Client: The target is a CopG family transcriptional regulator from Halobacteria.

Target sequence: MPQTAFETVETMLTSVQSEVDDPELRFKLRTSRQLLRLLKEQKEAGREALAETDLDDSTRENLEQLGYLE

Starting minibinder: MSFEEFLKSLAESSSSPAIKKAAKEALKLYKKYEKKEKKGKLSSDDKIDILLVRLAAALIIAAAAYENGDDEAKEEALDFADEILEELA

In silico complex, binder last:
């Protein structure tokens, strides 16, 4: 499965956080990583809700282009 | 100095292996989305992704500035990161 921008950025921030000991910067990195996880969960929840919905083909194709469906 | 120029400098000369590696990867993604933007081909998903890349770039630059003792550059980069976080929220 190809790596998403979310996963790529999370990996980058994790690596940078391991090298930083400034409390303000570590807090910002941790907060940013938490937001990334929330955004990923919201996208996944939207996909699950749509998968349980009977969609016509046009609506399904549009949602796929927006990344809500595979 | 643009984020691209900062990232390029860090990728070539940062003394931190983690910052150097992160800068190289962020630069690659930054250039990818810059090309799409200039062609007018950004989708809604791409707009979120470019904000994520810009957030990564800002935080990488802030970390590098912190390590160099450049508090002014650190605060500037963190302020930009805060603006991006507001857009994502």
């Amino acid at each position: 499965m190809p790596q998403t921008a979310f996963e790529t950025v999370e990996t980058m921030l994790t690596s940078v956080q391991s090298e930083v000991d400034d409390p303000e910067l570590r807090f910002k990195l941790r907060t940013s990583r938490q937001l990334l996880r929330l955004l990923k969960e919201q996208k996944e929840a939207g996909r699950e809700a749509l998968a349980e919905t009977d969609l016509d083909d046009s609506t399904r194709e549009n949602l796929e282009q927006l990344g809500y469906l595979e | 100095m643009s984020f691209e120029e900062f990232l390029k400098s860090l990728a070539e000369s940062s003394s931190s292996p983690a910052i150097k590696k992160a800068a190289k990867e962020a630069l690659k993604l930054y250039k990818k989305y810059e090309k799409k933007e200039k062609k007018g081909k950004l989708s809604s998903d791409d707009k979120i992704d470019i904000l994520l890349v810009r957030l990564a770039a800002a935080l990488i630059i802030a970390a590098a500035a912190y390590e160099n003792g450049d508090d002014e550059a650190k605060e500037e980069a963190l302020d930009f990161a805060d603006e991006i976080l507001e857009e994502l929220a």

Consultant: None of these binders has been made or tested, so every structure and outcome is a prediction.

Client: Binder A18 and E67 lie against target E19, while K74 salt-bridges target D22 and E24. Would ordering A18G+E67N+K74P give me a better binder?

Consultant: No, a worse one is predicted, with no reliable bound arrangement. Proline removes the bridging charge and may disrupt helix 4, while glycine may loosen helix 2.

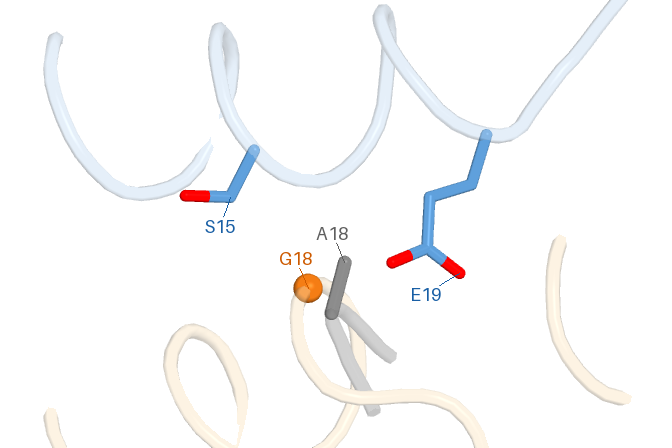
A18G near target S15 and E19, with the old side chain gray, the new orange and target residues blue. Throughout, dashed lines are the polar contacts of just the one model drawn; only those that persist from model to model count as bonds in the text.

Client: In helix 2, A18 contacts target E19, and A22 grazes target M12 and V16. What's A18I+A22N likely to do to binding?

Consultant: Likely enhance it, making this the current lead. I18 rests on target S15 and E19; N22 meets target M12 and V16 and hydrogen-bonds to S15. Binder S16 also bonds to target E19. The larger side chains probably fill spare room.

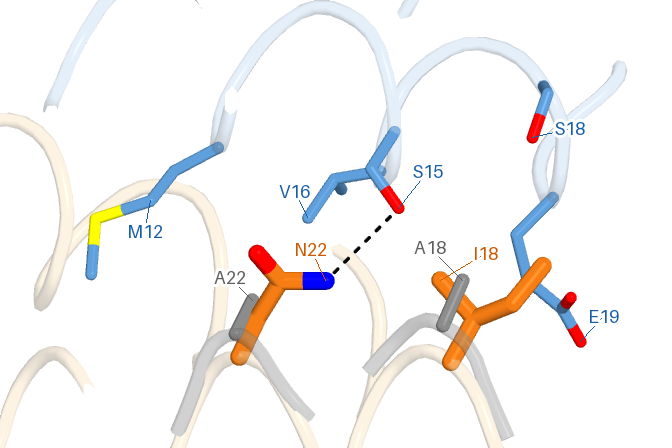
A18I+A22N near target M12, S15, V16 and E19.

Client: Binder I60 grazes target V16, and L88 contacts target L39. Does binding get worse or better with I60W+L88S?

Consultant: Much worse, most likely. No convincing complex emerges. Tryptophan may crowd helix 3, while serine gives up a hydrophobic contact.

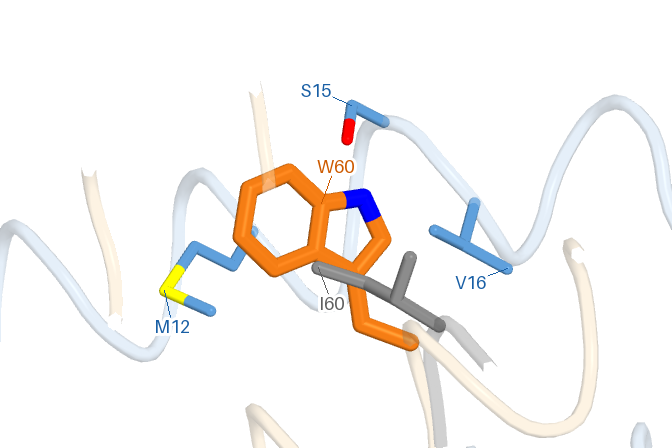
I60W near target M12, S15 and V16.

Client: At those same positions, state whether I60P+L88V is favourable or unfavourable.

Consultant: Strongly unfavourable in the prediction, with no settled placement. Proline probably distorts helix 3, and valine may fall short of target L39.

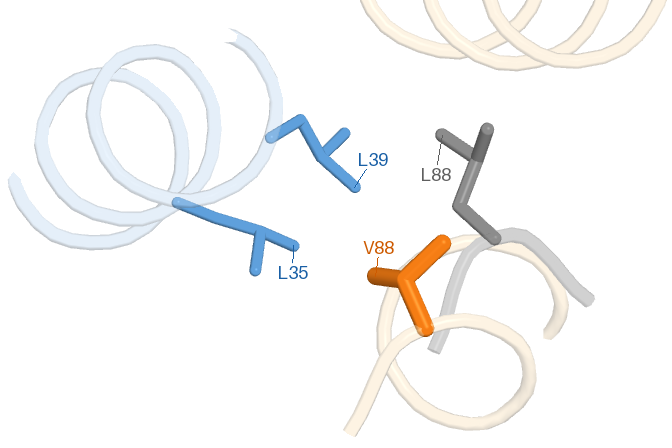
L88V near target L35 and L39.

Client: In helix 3, L52 touches target A5, F6 and L36, and A56 touches target V9. Would swapping in L52Y+A56Y be an upgrade?

Consultant: No, a large predicted downgrade. The mutant cannot be placed confidently, perhaps because two aromatic rings overfill this hydrophobic patch.

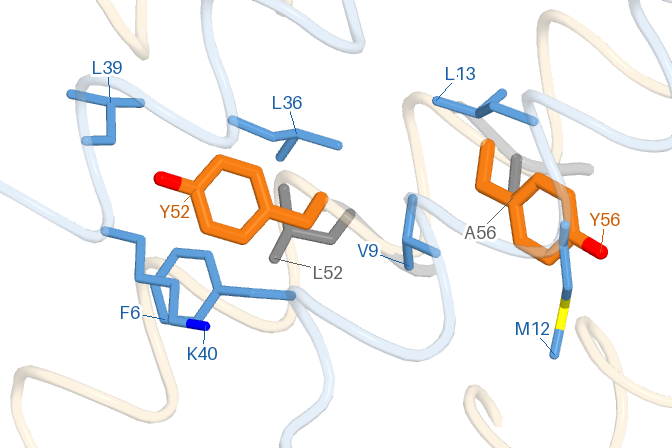
L52Y+A56Y near target F6, V9, L13 and L36.

Client: Binder A63 lightly touches target V16, V20 and L25. Changing it alongside those hydrophobic positions, identify the impact of L52E+A56V+A63I+L88F.

Consultant: Predicted binding strength decreases. V56, I63 and F88 gain packing, but E52 keeps only target L36, and hydrogen bonds to target E19 and D21 disappear. Burying a charge may outweigh the gains.

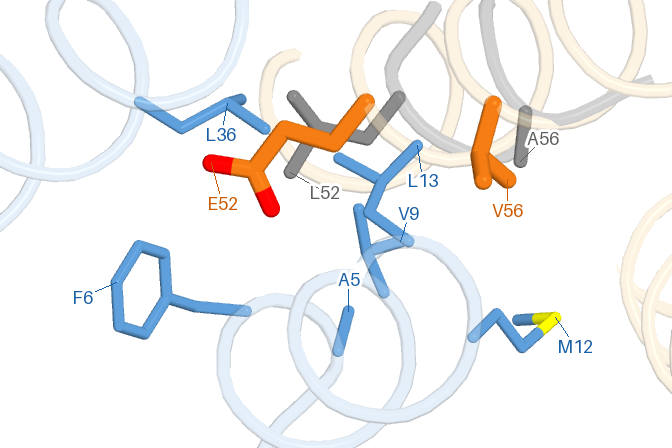
L52E+A56V near target A5, F6, V9 and L36.

Client: Binder E25 contacts target M12, Y66 hydrogen-bonds to target D21, and E67 and E75 face target E19 and E24. Would E25L+Y66N+E67A+E75R give me a better binder?

Consultant: No, an equivalent one is expected, so the current lead stays. R75 salt-bridges target E24, but binder K74 loses that bridge and N66 lacks the bond to target D21. Gains and losses plausibly cancel.

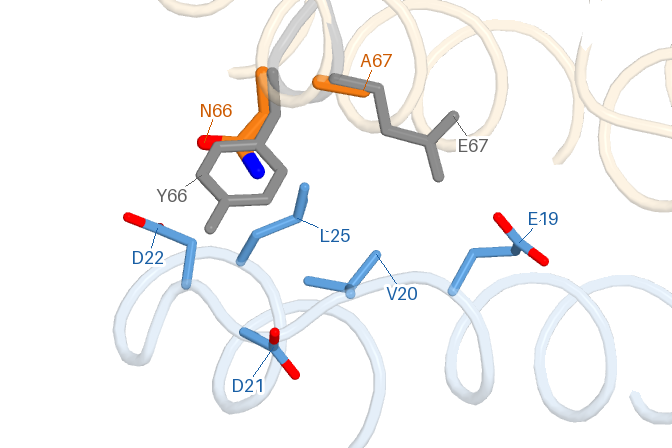
Y66N+E67A near target E19, D21, D22 and L25.

Client: Binder S15, in a loop, has no stable contact, while L85 touches target S32. Revisiting E25 and L52 too, what's S15K+E25L+L52I+L85M likely to do?

Consultant: Likely nothing. L25 reaches target T8, I52 fits target F6, V9 and L36, and M85 adds target L35, while N22 loses its hydrogen bond. The hydrophobic character seems preserved.

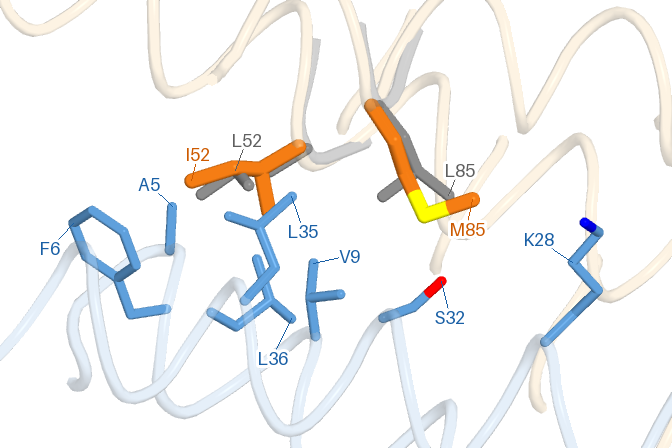
L52I+L85M near target F6, V9, S32, L35 and L36.

Client: Binder D82 salt-bridges target K28, and L52 and A56 cover the patch around target V9. Is binding worse or better with L52M+A56D+D82A?

Consultant: Far worse, most likely, with no dependable docking. Forcing aspartate against hydrophobic residues while deleting a salt bridge could explain it.

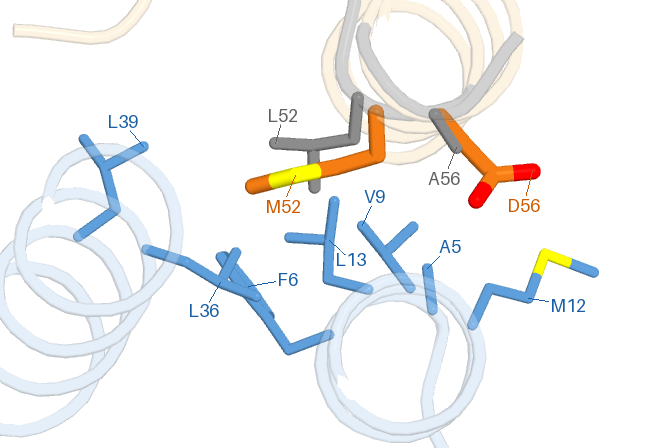
L52M+A56D near target F6, V9, L13 and L36.

Client: Binder I18 contacts target S15 and E19, and K74 pairs with target D22 and E24. State whether I18E+K74E is favourable.

Consultant: Unfavourable, as modelled. E18 hydrogen-bonds to target S15 but sits near target E19, and E74 faces target D22. This acidic region probably repels both.

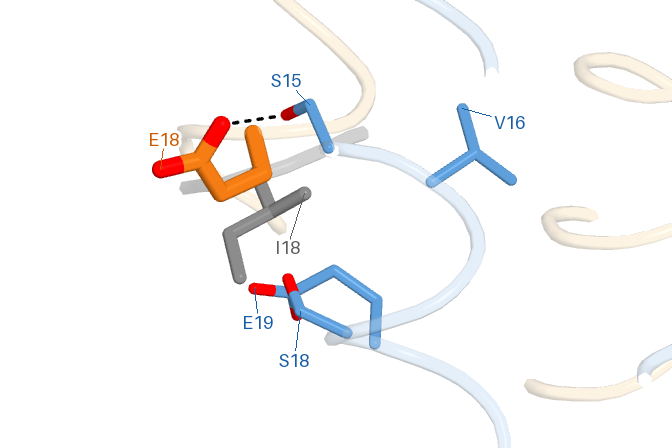
I18E near target S15, V16, S18 and E19.

Client: Suppose someone swapped in I18K+L52A+A63F, at the positions facing target E19, F6 and V20, respectively. An upgrade?

Consultant: No, a predicted downgrade. F63 presses against target V16, E19, V20 and L25, but binder K18 and A52 hardly reach the target. Their lost packing may cost more than the ring supplies.

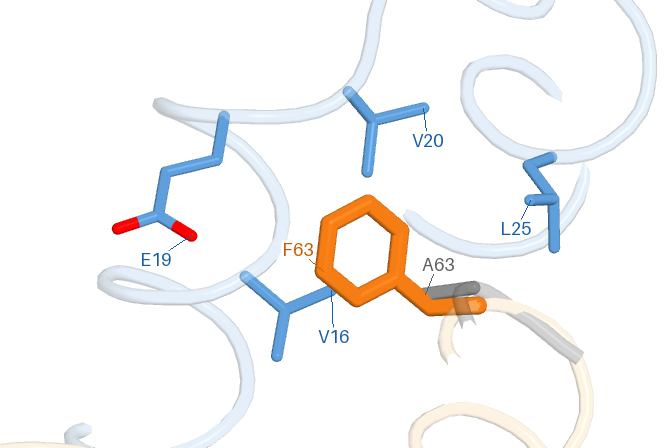
A63F near target V16, E19, V20 and L25.

Client: Binder E25 rests on target M12, and E75 sits near target E24. Identify the impact of E25D+E75L.

Consultant: Computed binding strength is essentially unaffected. Both new residues only skim those partners, while binder A26 picks up target M12. Neither glutamate appears essential.

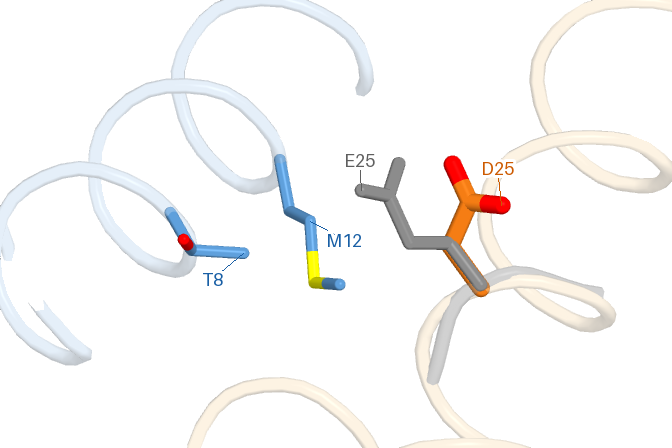
E25D near target T8 and M12.

Client: Binder N22 hydrogen-bonds to target S15, while A63, E75 and L88 adjoin target V20, E24 and L39. Would ordering N22Q+A63Q+E75I+L88F give me a better binder?

Consultant: No, a worse one is predicted. Q63 bonds to the backbone of target E19, and F88 adds target L35. However, Q22 loses the hydrogen bond, and contacts with target A5, E24 and S32 go. Extra bulk may shift the binder.

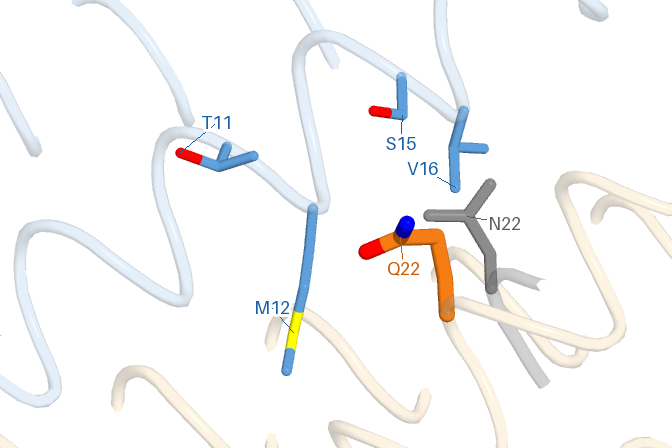
N22Q near target M12, S15 and V16.

Client: Binder S44, I50 and E72 make no lasting contact; L52 touches target A5, F6 and L36. What's S44A+I50Y+L52V+E72K likely to do to binding?

Consultant: Likely enhance it, and this mutant becomes the current lead. V52 nestles against target F6, V9 and L36, A44 reaches target Q65, and binder Y50 and K72 remain unengaged. Compact valine may fit better, though no mutation is isolated.

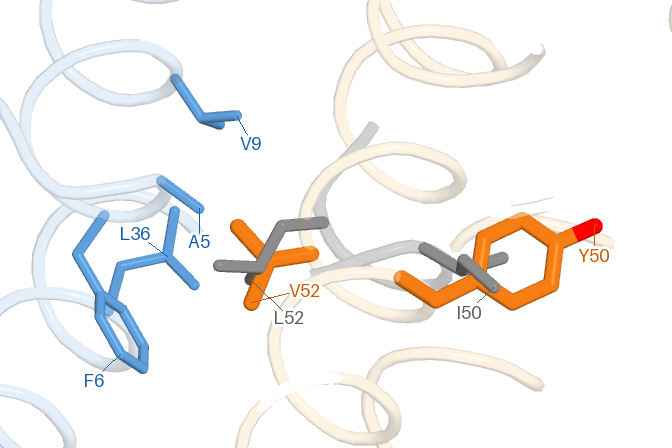
L52V+I50Y, shown with target A5, F6, V9 and L36.

Client: Binder I48 contacts target F6, A56 contacts target V9, and E75 now lacks a steady partner. Worse or better with I48E+A56G+E75R?

Consultant: Better, most likely, so all three join the current lead. E48 keeps target F6 and adds a salt bridge to target K43, a plausible source of the gain. G56 only brushes target V9 and L13, and R75 has no stable contact.

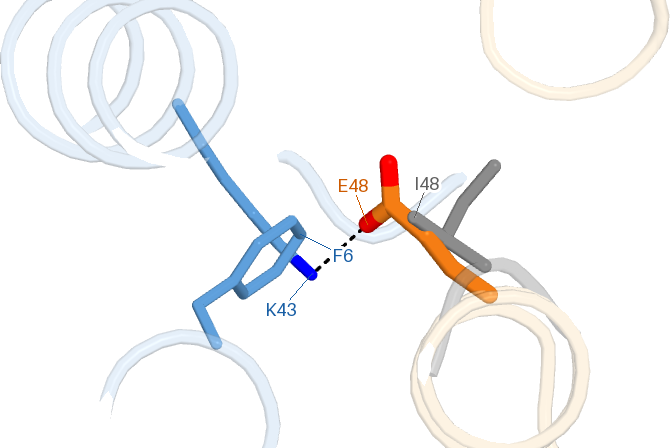
I48E near target F6 and K43.

Client: Binder M1 has no regular partner, and E67 sits near the like-charged target E19. State whether M1S+E67Q is favourable.

Consultant: Favourable by prediction, giving a new current lead. Q67 hydrogen-bonds to the side chain and backbone of target E19, although binder N22 loses its bond. With binder S1 unengaged, replacing repulsion with hydrogen bonding is the likelier cause.

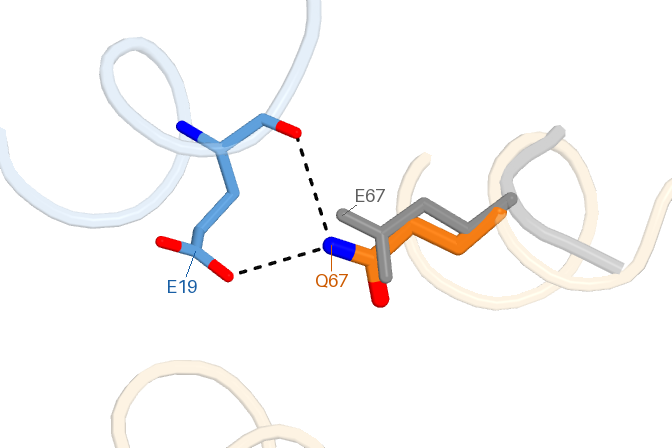
E67Q near target E19.

Client: Binder D45 salt-bridges target K43 and R47, L59 contacts target L13 and L29, Y66 engages target V20, D21, D22 and L25, and L88 touches target L39. Would D45N+L59V+Y66L+L88A be an upgrade?

Consultant: No, a large downgrade is expected. N45 retains just a hydrogen bond to target K43, L66 keeps only target D22, and A88 loses target L39. V59 holds its partners, so those other losses probably matter more.

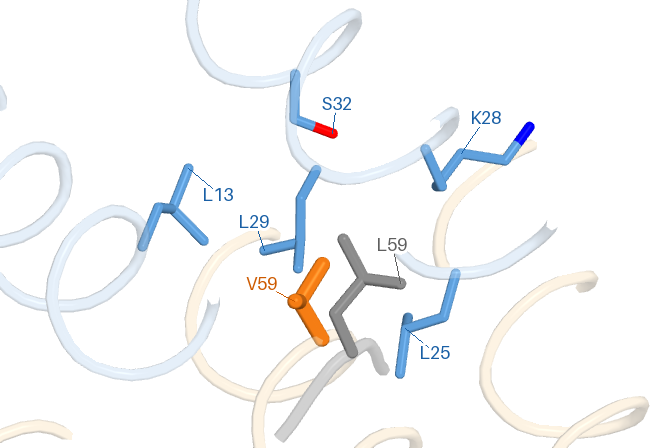
L59V near target L13, L25 and L29.

Client: Binder N22 contacts target M12 and V16, and E48 contacts target F6 and K43. A63 skims the target around V20, as L85 does around S32. Identify the impact of N22H+E48A+A63D+L85A.

Consultant: Predicted binding strength decreases. H22 hydrogen-bonds to target S15, but A48 loses both partners, D63 brings negative charge near target E19, and binder Q67 loses its backbone bond. Poorer charge matching is a likely reason.

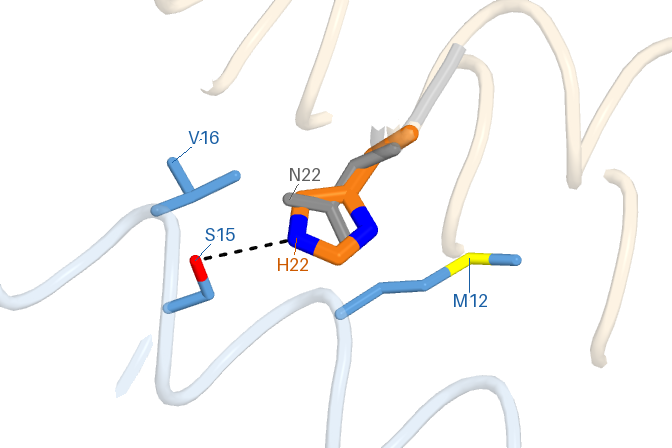
N22H near target M12, S15 and V16.

Client: Which design comes out best?

Consultant: The one carrying M1S+A18I+A22N+S44A+I48E+I50Y+L52V+A56G+E67Q+E72K+E75R, predicted to bind far better than the start, with a confidently modelled interface.

Final sequence: SSFEEFLKSLAESSSSPIIKKNAKEALKLYKKYEKKEKKGKLSADDKEDYLVVRLGAALIIAAAAYQNGDDKAKREALDFADEILEELA

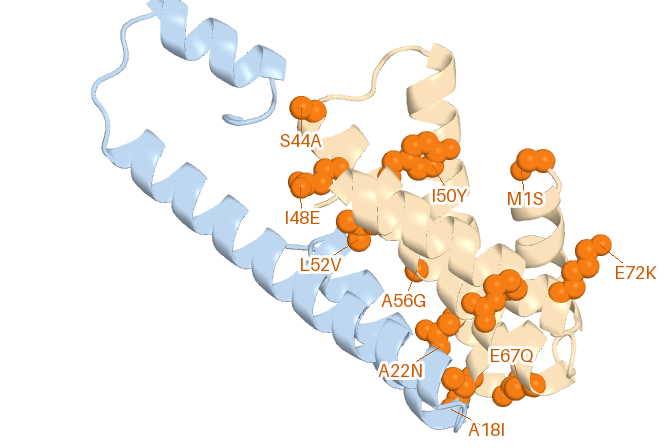
The final complex, with the target pale blue, the binder pale orange and side chains differing from the start as orange spheres.

Client: What does this target want from a binder?

Consultant: The predictions favour a compact hydrophobic centre: valine or a similar aliphatic residue at binder 52 against target F6, V9 and L36, glycine or alanine at 56, and leucines at 59 and 88. On helix 2, they favour I18 and N22 covering the target from M12 to E19.

Around that centre, they favour matched charges. Binder D45 and E48 meet the basic patch at target K43 and R47, D82 pairs with target K28, and K74 and R75 meet the acidic patch at target D22 and E24. Neutral Y66 and Q67 donate hydrogen bonds to target D21 and E19.

They argue against helix prolines, charges or aromatic rings at binder 52 and 56, acids facing target E19 or D22, and enlarging binder A63, even when that adds contacts. Because the mutations come in groups, each single-position preference remains an inference.